Researcher: We are designing a minibinder of 92 residues against a VapC family toxin from an Omnitrophica bacterium, part of a type II toxin-antitoxin system. These are the two chains.
Target sequence: MSEEGLRLVLDASVVIKLLVEEPLSDRVDRLFDLLADSSDHQFFVPDLLYIECSNILWKYTRRFGLPETEAKKKLEEIYALDFDVIPILGYLPNALEAALKHEISVYDGCYIAVADFLKAPLVTADEKLIAKMSEGTTTLLSLAEMEMPEAE
Starting design: SEELEELARRARAAEAAFARSGGGTDEIIAELRRLRAELIFVDPDDDDDRELIAEIAEIILLLLEAGGGVVDATSRIEARRSSPAFRRYLKR
How does this design sit on the toxin?

Modeller: Everything I describe, poses and binding effects alike, is computed; nothing here has been measured at the bench. In the model, binder helices 2 and 3 close around the target's Phe64: Leu39, Ile40, Ile60 and Leu61 all pack on it. Helix 4 brings positive charge to an acidic stretch, with binder Arg76 bridging to target Glu21 and Asp29, and binder Arg80 to target Asp29 and Asp33. Near the end of the chain, binder Tyr89 packs on target Phe43.

Researcher: The first step pairs two mutations, leucine in place of Arg76 and phenylalanine in place of Tyr89. What is the net effect on binding?

Modeller: A net gain, by prediction, so both mutations carry forward into the parent sequence. Arg76 gives up its salt bridges to target Glu21 and Asp29, and Leu76 packs on target Val20 and Glu21 instead. Phe89 touches more than Tyr89 did, including target Phe32, Phe43 and Leu81. The whole pose shifts as well, so the gain can't be assigned to either mutation.

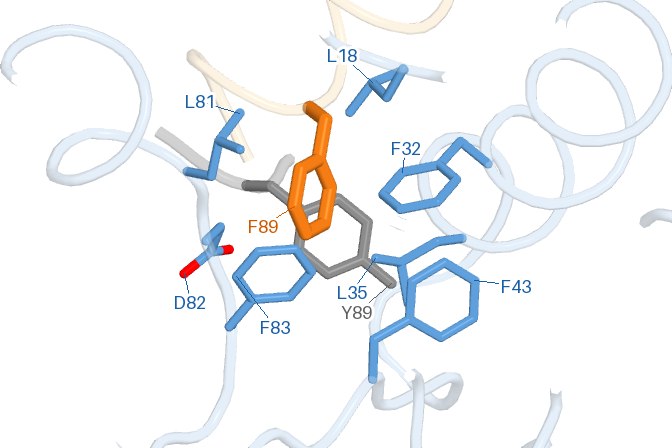
Phenylalanine in place of Tyr89, old side chain gray and new one orange, with target residues Leu18, Phe32, Leu35, Phe43, Leu81, Asp82 and Phe83 in blue. In every panel, a dashed line is a polar contact in that particular model; only those that persist from model to model count as bonds in the text.

Researcher: Next come valine in place of Ile77 and glutamine in place of Arg92. Can I order that pair without worrying about losing binding?

Modeller: Yes, binding is predicted to hold steady, though with no gain the parent sequence stays as it is. Val77 keeps Ile77's packing on target Leu66 and Lys74. Gln92 loses the salt bridge that Arg92 makes with target Asp82. Perhaps that bridge, at the very end of the chain, adds little, but two effects could also be cancelling.

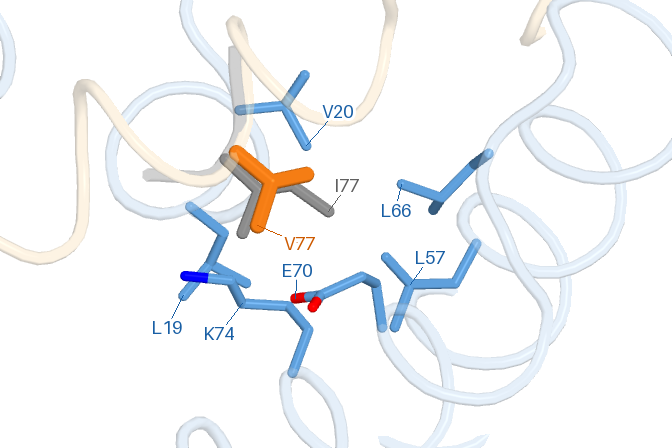
Valine in place of Ile77, with target residues Leu19, Val20, Leu57, Leu66, Glu70 and Lys74.

Researcher: Now threonine in place of Ile60, together with glutamine in place of Leu90. Could this weaken the interaction with the target?

Modeller: Yes, and the predicted loss is large; the parent sequence stands. Ile60 packs on target Phe64, while Thr60 makes no steady contact. Leu90 packs on target Ala80 and Leu81, and Gln90 keeps only a faint touch on Ala80. Both mutations put a polar side chain where a greasy one was packing, which probably costs binding, but the step can't say which matters more.

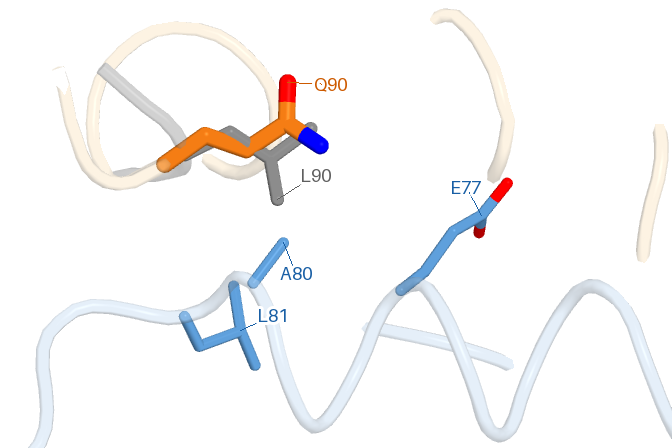
Glutamine in place of Leu90, with target residues Glu77, Ala80 and Leu81.

Researcher: True or false: lysine in place of Asp72 outperforms the parent sequence.

Modeller: False. It is predicted to do far worse, and the mutation is dropped. Asp72 sits in the loop before helix 4 and has no steady contact with the target. With Lys72, the model no longer settles on a pose it can trust. The mutation reverses a charge, but the contacts don't show why that should matter so much.

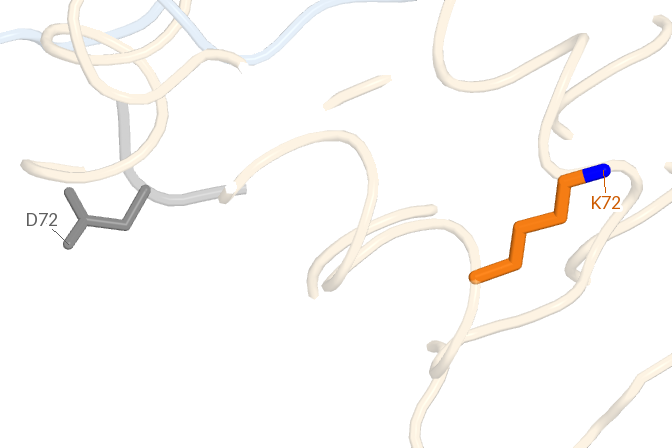
Lysine in place of Asp72, the variant laid onto the parent's pose; no target residue is close enough to be drawn.

Researcher: Is the target bound less tightly after glutamate replaces Ser83?

Modeller: Yes, less tightly, by prediction, so Ser83 stays. This loop serine hydrogen-bonds to target Asp29. Glu83 still lies against Asp29, but now as one negative charge beside another. Repulsion between them is the likely reason.

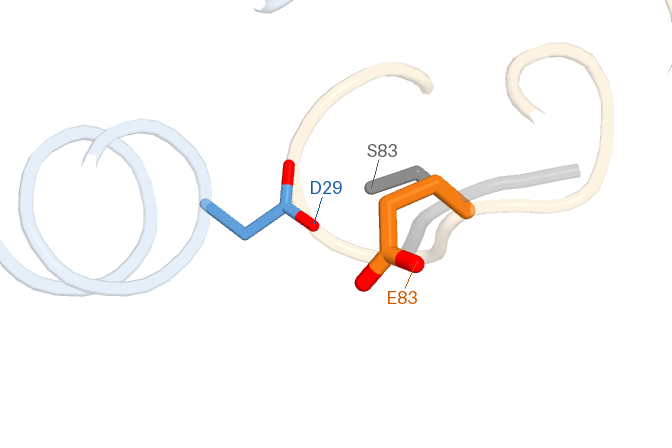
Glutamate in place of Ser83, with target residue Asp29.

Researcher: What does leucine in place of Phe41 do to binding overall?

Modeller: It gives a net loss in the predictions, and the parent sequence is unchanged. Phe41, on helix 2, packs on target Ala12, Ser13, Ile16 and Ile56. Leu41 reaches only Ile56. The smaller side chain probably leaves part of that surface uncovered.

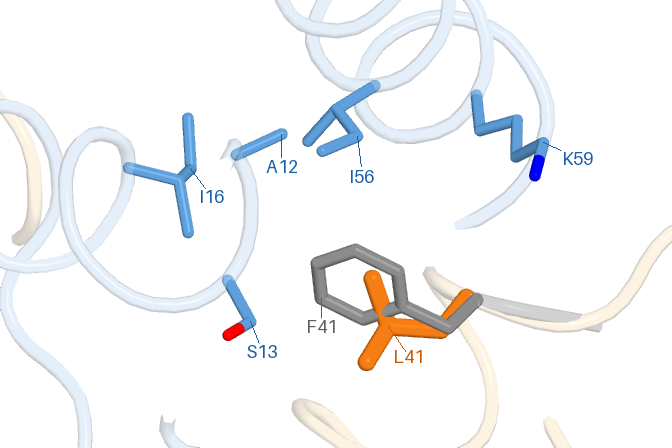
Leucine in place of Phe41, with target residues Ala12, Ser13, Ile16, Ile56 and Lys59.

Researcher: Can I order valine in place of Ile60 plus lysine in place of Arg81 without worrying about losing binding?

Modeller: No, binding is expected to drop sharply, and neither mutation is kept. In the parent sequence, Ile60 packs on target Phe64, and Arg81 packs on target Glu77 and pairs with its charge. The variant gives no trustworthy pose, so there are no new contacts to compare. Both swaps are mild on paper, and nothing here explains so large a fall or says which one causes it.

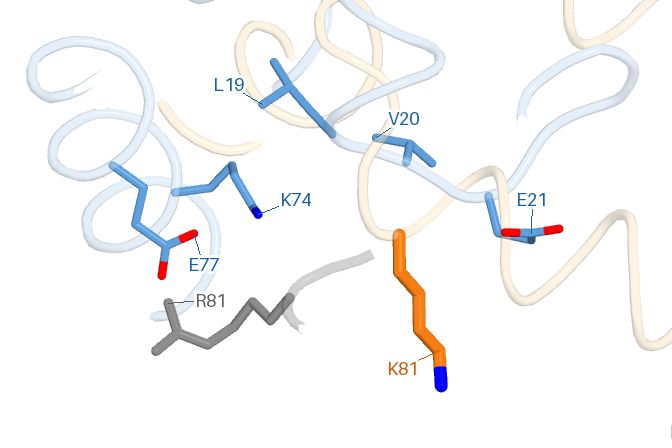
Lysine in place of Arg81, the variant laid onto the parent's pose, with target residues Leu19, Val20, Glu21, Lys74 and Glu77.

Researcher: Could phenylalanine in place of Ile40 weaken the interaction?

Modeller: Yes, it is predicted to weaken it greatly, so Ile40 remains. Phe40 touches the same target residues as Ile40: Ile56, Lys59, Tyr60 and Phe64. What disappears is a neighbouring backbone hydrogen bond, from binder Val42 to target Arg63. The larger ring may be a poor fit in a place isoleucine already fills, though the contacts alone don't account for the size of the loss.

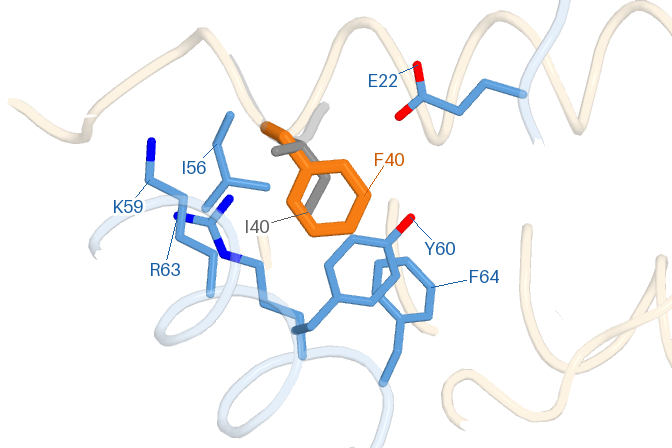
Phenylalanine in place of Ile40, with target residues Glu22, Ile56, Lys59, Tyr60, Arg63 and Phe64.

Researcher: True or false: tryptophan in place of Arg36 beats the parent sequence.

Modeller: False; it is predicted to fall far short, and Arg36 is retained. Arg36 packs on target Phe64. Trp36 does that too, and adds packing and a hydrogen bond to target Tyr60. By contact alone it looks richer, so the list doesn't explain the result. The bulk of tryptophan may be hard to accommodate.

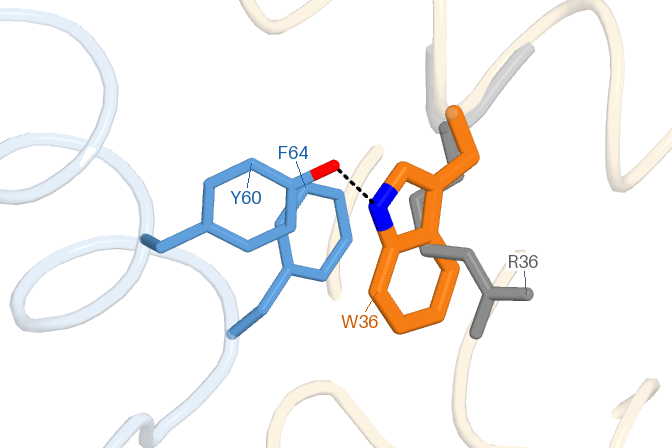
Tryptophan in place of Arg36, with target residues Tyr60 and Phe64.

Researcher: Suppose arginine replaces Leu76, returning that position to its starting residue while Phe89 stays. Is the target bound less tightly?

Modeller: Yes, less tightly, according to the model, and Leu76 stays. Arg76 regains its salt bridges to target Glu21 and Asp29, but the packing on target Val20 goes. The pose shifts too, and binder Ile77 loses target Leu66. This step isolates position 76: with Phe89 present, leucine is favored over arginine. Extra charge pairs seemingly don't repay what the shift gives up.

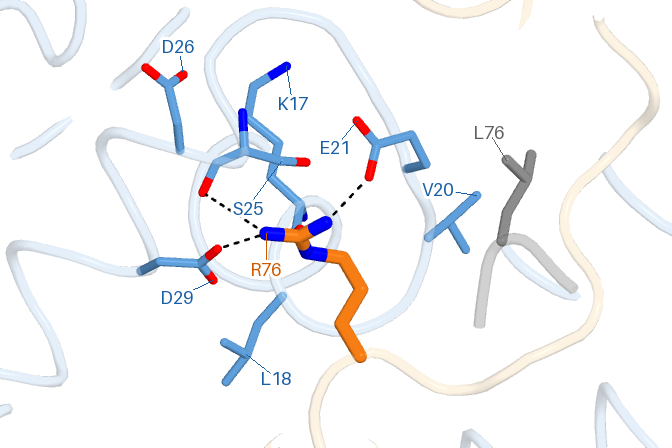
Arginine in place of Leu76, the old binder laid onto the new pose, with target residues Lys17, Leu18, Val20, Glu21, Ser25, Asp26 and Asp29.

Researcher: What is the net effect of leucine in place of Ile60 combined with aspartate in place of Arg80?

Modeller: A net loss, as predicted, so both are set aside. Leu60 still packs on target Phe64. Arg80 has far more to lose: in the parent sequence it bridges to target Glu21 and Asp29, and its side chain hydrogen-bonds to the backbone of target Lys17 and Leu18. Asp80 holds none of this. A negative charge is a likely mismatch for that acidic stretch, although the paired mutations leave the blame unproven.

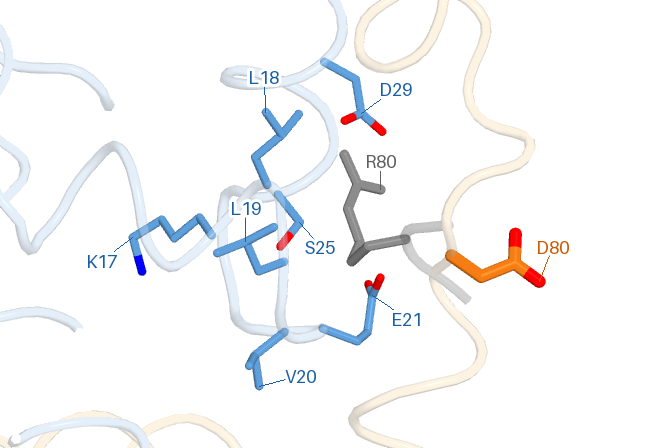
Aspartate in place of Arg80, with target residues Lys17, Leu18, Leu19, Val20, Glu21, Ser25 and Asp29.

Researcher: Can I order leucine in place of Ala85 without worrying about losing binding?

Modeller: No, binding is predicted to drop, and Ala85 stays. Ala85 packs on target Asp29; Leu85 also reaches target Phe32 and Asp33. Yet nearby contacts go, among them binder Ser83's hydrogen bond to Asp29 and binder Arg92's salt bridge to target Asp82. The larger side chain may be crowding its neighbours.

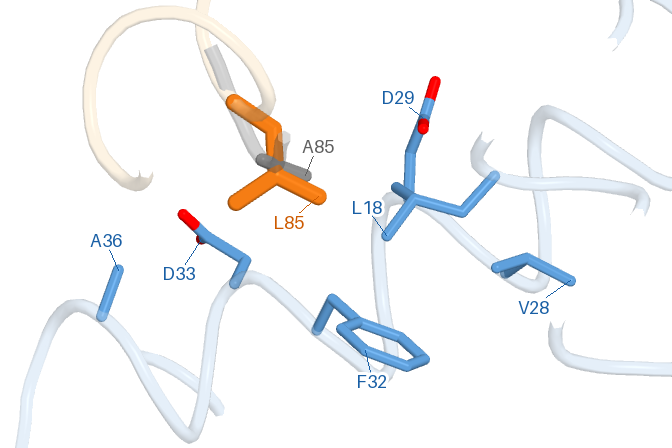
Leucine in place of Ala85, with target residues Leu18, Val28, Asp29, Phe32, Asp33 and Ala36.

Researcher: Back to position 89, with glutamine in place of Phe89. Could it weaken the interaction?

Modeller: Unlikely; the prediction is stronger binding, and Gln89 joins the parent sequence. It gives up packing on target Leu35 but still lies against target Phe32, Phe43, Leu81 and Phe83. Its side chain also hydrogen-bonds to the backbone of target Asp82, and the two backbones pair as well. An aromatic ring is apparently not essential here.

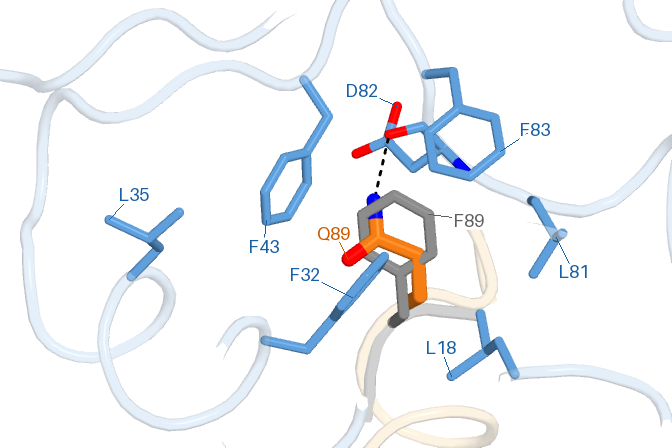
Glutamine in place of Phe89, with target residues Leu18, Phe32, Leu35, Phe43, Leu81, Asp82 and Phe83.

Researcher: With Gln89 in place, lysine for Asp72 comes up again. True or false: it now outperforms the parent sequence.

Modeller: False, it is again predicted to be far worse, and Asp72 remains. Neither side chain steadily touches the target. Elsewhere, binder Phe41 loses target Ala12 and Ile16, and binder Thr74 loses target Glu70. Those losses fit a weaker interface, but how a lysine at 72 would cause them isn't clear.

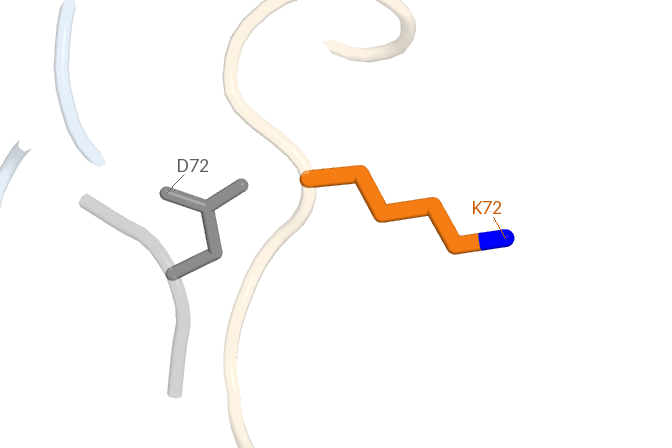
Lysine in place of Asp72, the old binder laid onto the new pose; no target residue is close enough to be drawn.

Researcher: Is the target bound less tightly once valine replaces Ala73?

Modeller: No, more tightly, by prediction, and Val73 enters the parent sequence. Ala73, at the start of helix 4, packs only on target Leu66. Val73 packs on Leu66, Tyr60 and Phe64. The likely reason is simple: a somewhat larger greasy side chain covers more of a greasy patch. It comes out ahead even though binder Ser83 loses its hydrogen bond to target Asp29.

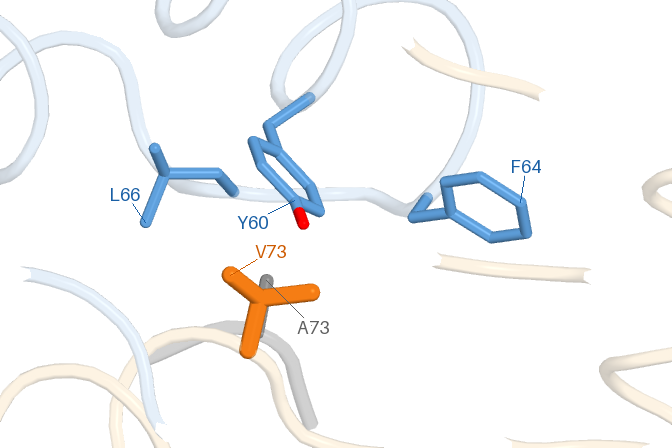
Valine in place of Ala73, with target residues Tyr60, Phe64 and Leu66.

Researcher: What is the net effect of valine in place of Leu39?

Modeller: A large net loss is predicted, so Leu39 stays. Val39 keeps the packing on target Phe64 and the backbone hydrogen bond to target Arg63. The visible losses are nearby: binder Arg33 and Arg34 leave target Pro23, and binder Phe41 leaves target Ala12. Valine's smaller size may loosen the fit, but that only partly explains so big a drop.

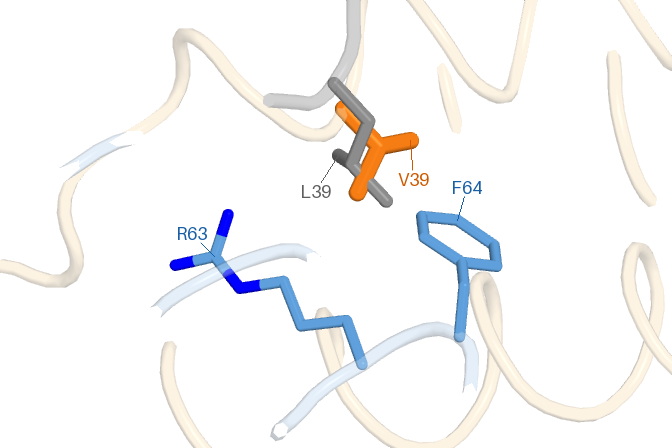
Valine in place of Leu39, with target residues Arg63 and Phe64.

Researcher: Can I order isoleucine in place of Gln89 without worrying about losing binding?

Modeller: Yes, binding should hold steady in the model, but there is no gain and the parent sequence keeps Gln89. Ile89 loses the side-chain hydrogen bond and the packing on target Phe43, Leu81 and Phe83. It keeps target Phe32 and the backbone pairing with target Asp82. So glutamine's own hydrogen bond doesn't look essential.

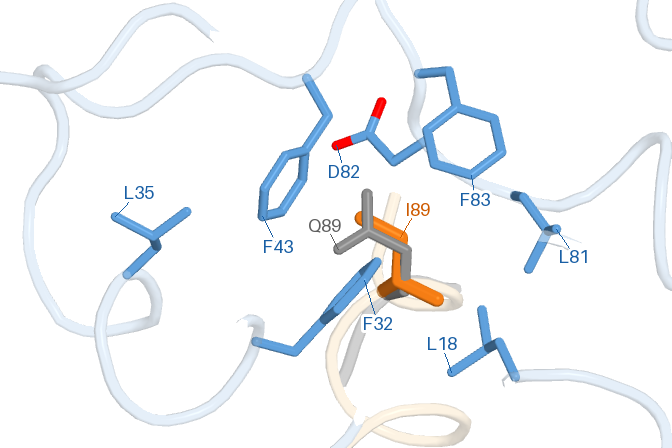
Isoleucine in place of Gln89, with target residues Leu18, Phe32, Leu35, Phe43, Leu81, Asp82 and Phe83.

Researcher: And tryptophan in place of Arg36, retried beside Val73 and Gln89. Could it weaken the interaction?

Modeller: Yes, again by a large predicted margin, and Arg36 is kept. Trp36 packs on target Tyr60 and Phe64, this time without the hydrogen bond. Meanwhile binder Ile60 loses Phe64 and binder Leu76 loses target Val20. As before, bulk is a plausible culprit, not a demonstrated one.

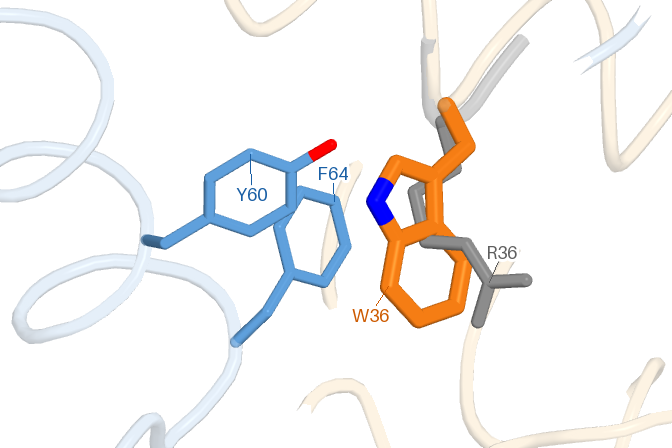
Tryptophan in place of Arg36, with target residues Tyr60 and Phe64.

Researcher: Which sequence stands as the overall best?

Modeller: The one carrying Leu76, Gln89 and Val73, predicted to bind far better than the starting design.
Final design: SEELEELARRARAAEAAFARSGGGTDEIIAELRRLRAELIFVDPDDDDDRELIAEIAEIILLLLEAGGGVVDVTSLIEARRSSPAFRRQLKR

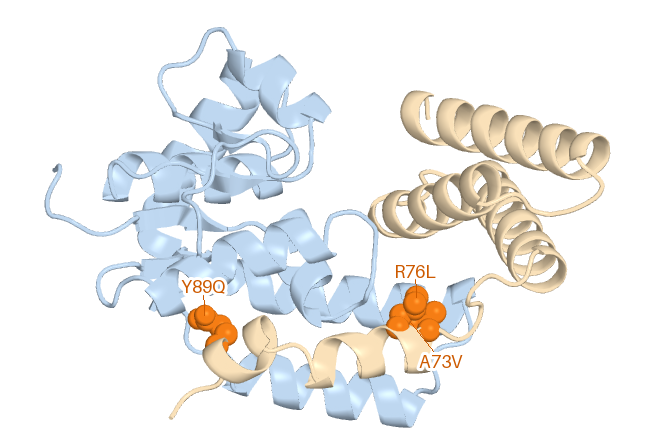
The whole final complex, target pale blue and binder pale orange, with the side chains that differ from the start as orange spheres.

Researcher: What, then, does this target want from a binder?

Modeller: The predictions favor a snug, greasy core around target Tyr60, Phe64 and Leu66. Leu39 and Ile40 suit it as they are, since both a smaller residue at 39 and a larger one at 40 cost dearly. Valine at 73 improves on alanine. Ile60 is best left alone, though every change there came with a second mutation. Phe41 deserves its full size against target Ala12, Ser13, Ile16 and Ile56.

On helix 4, leucine is favored over arginine at 76, while Arg80 looks like the right partner for target Glu21 and Asp29, a lesson softened by its paired test. Avoid negative charge at 83, beside Asp29, and bulk at 85. Position 89 is forgiving: glutamine and isoleucine come out level, and glutamine beats phenylalanine. Finally, keep Arg36 and Asp72. Tryptophan at 36 and lysine at 72 each fail twice in the predictions, for reasons the contacts don't settle, a reminder that more contact isn't always better and that a residue touching nothing can still matter.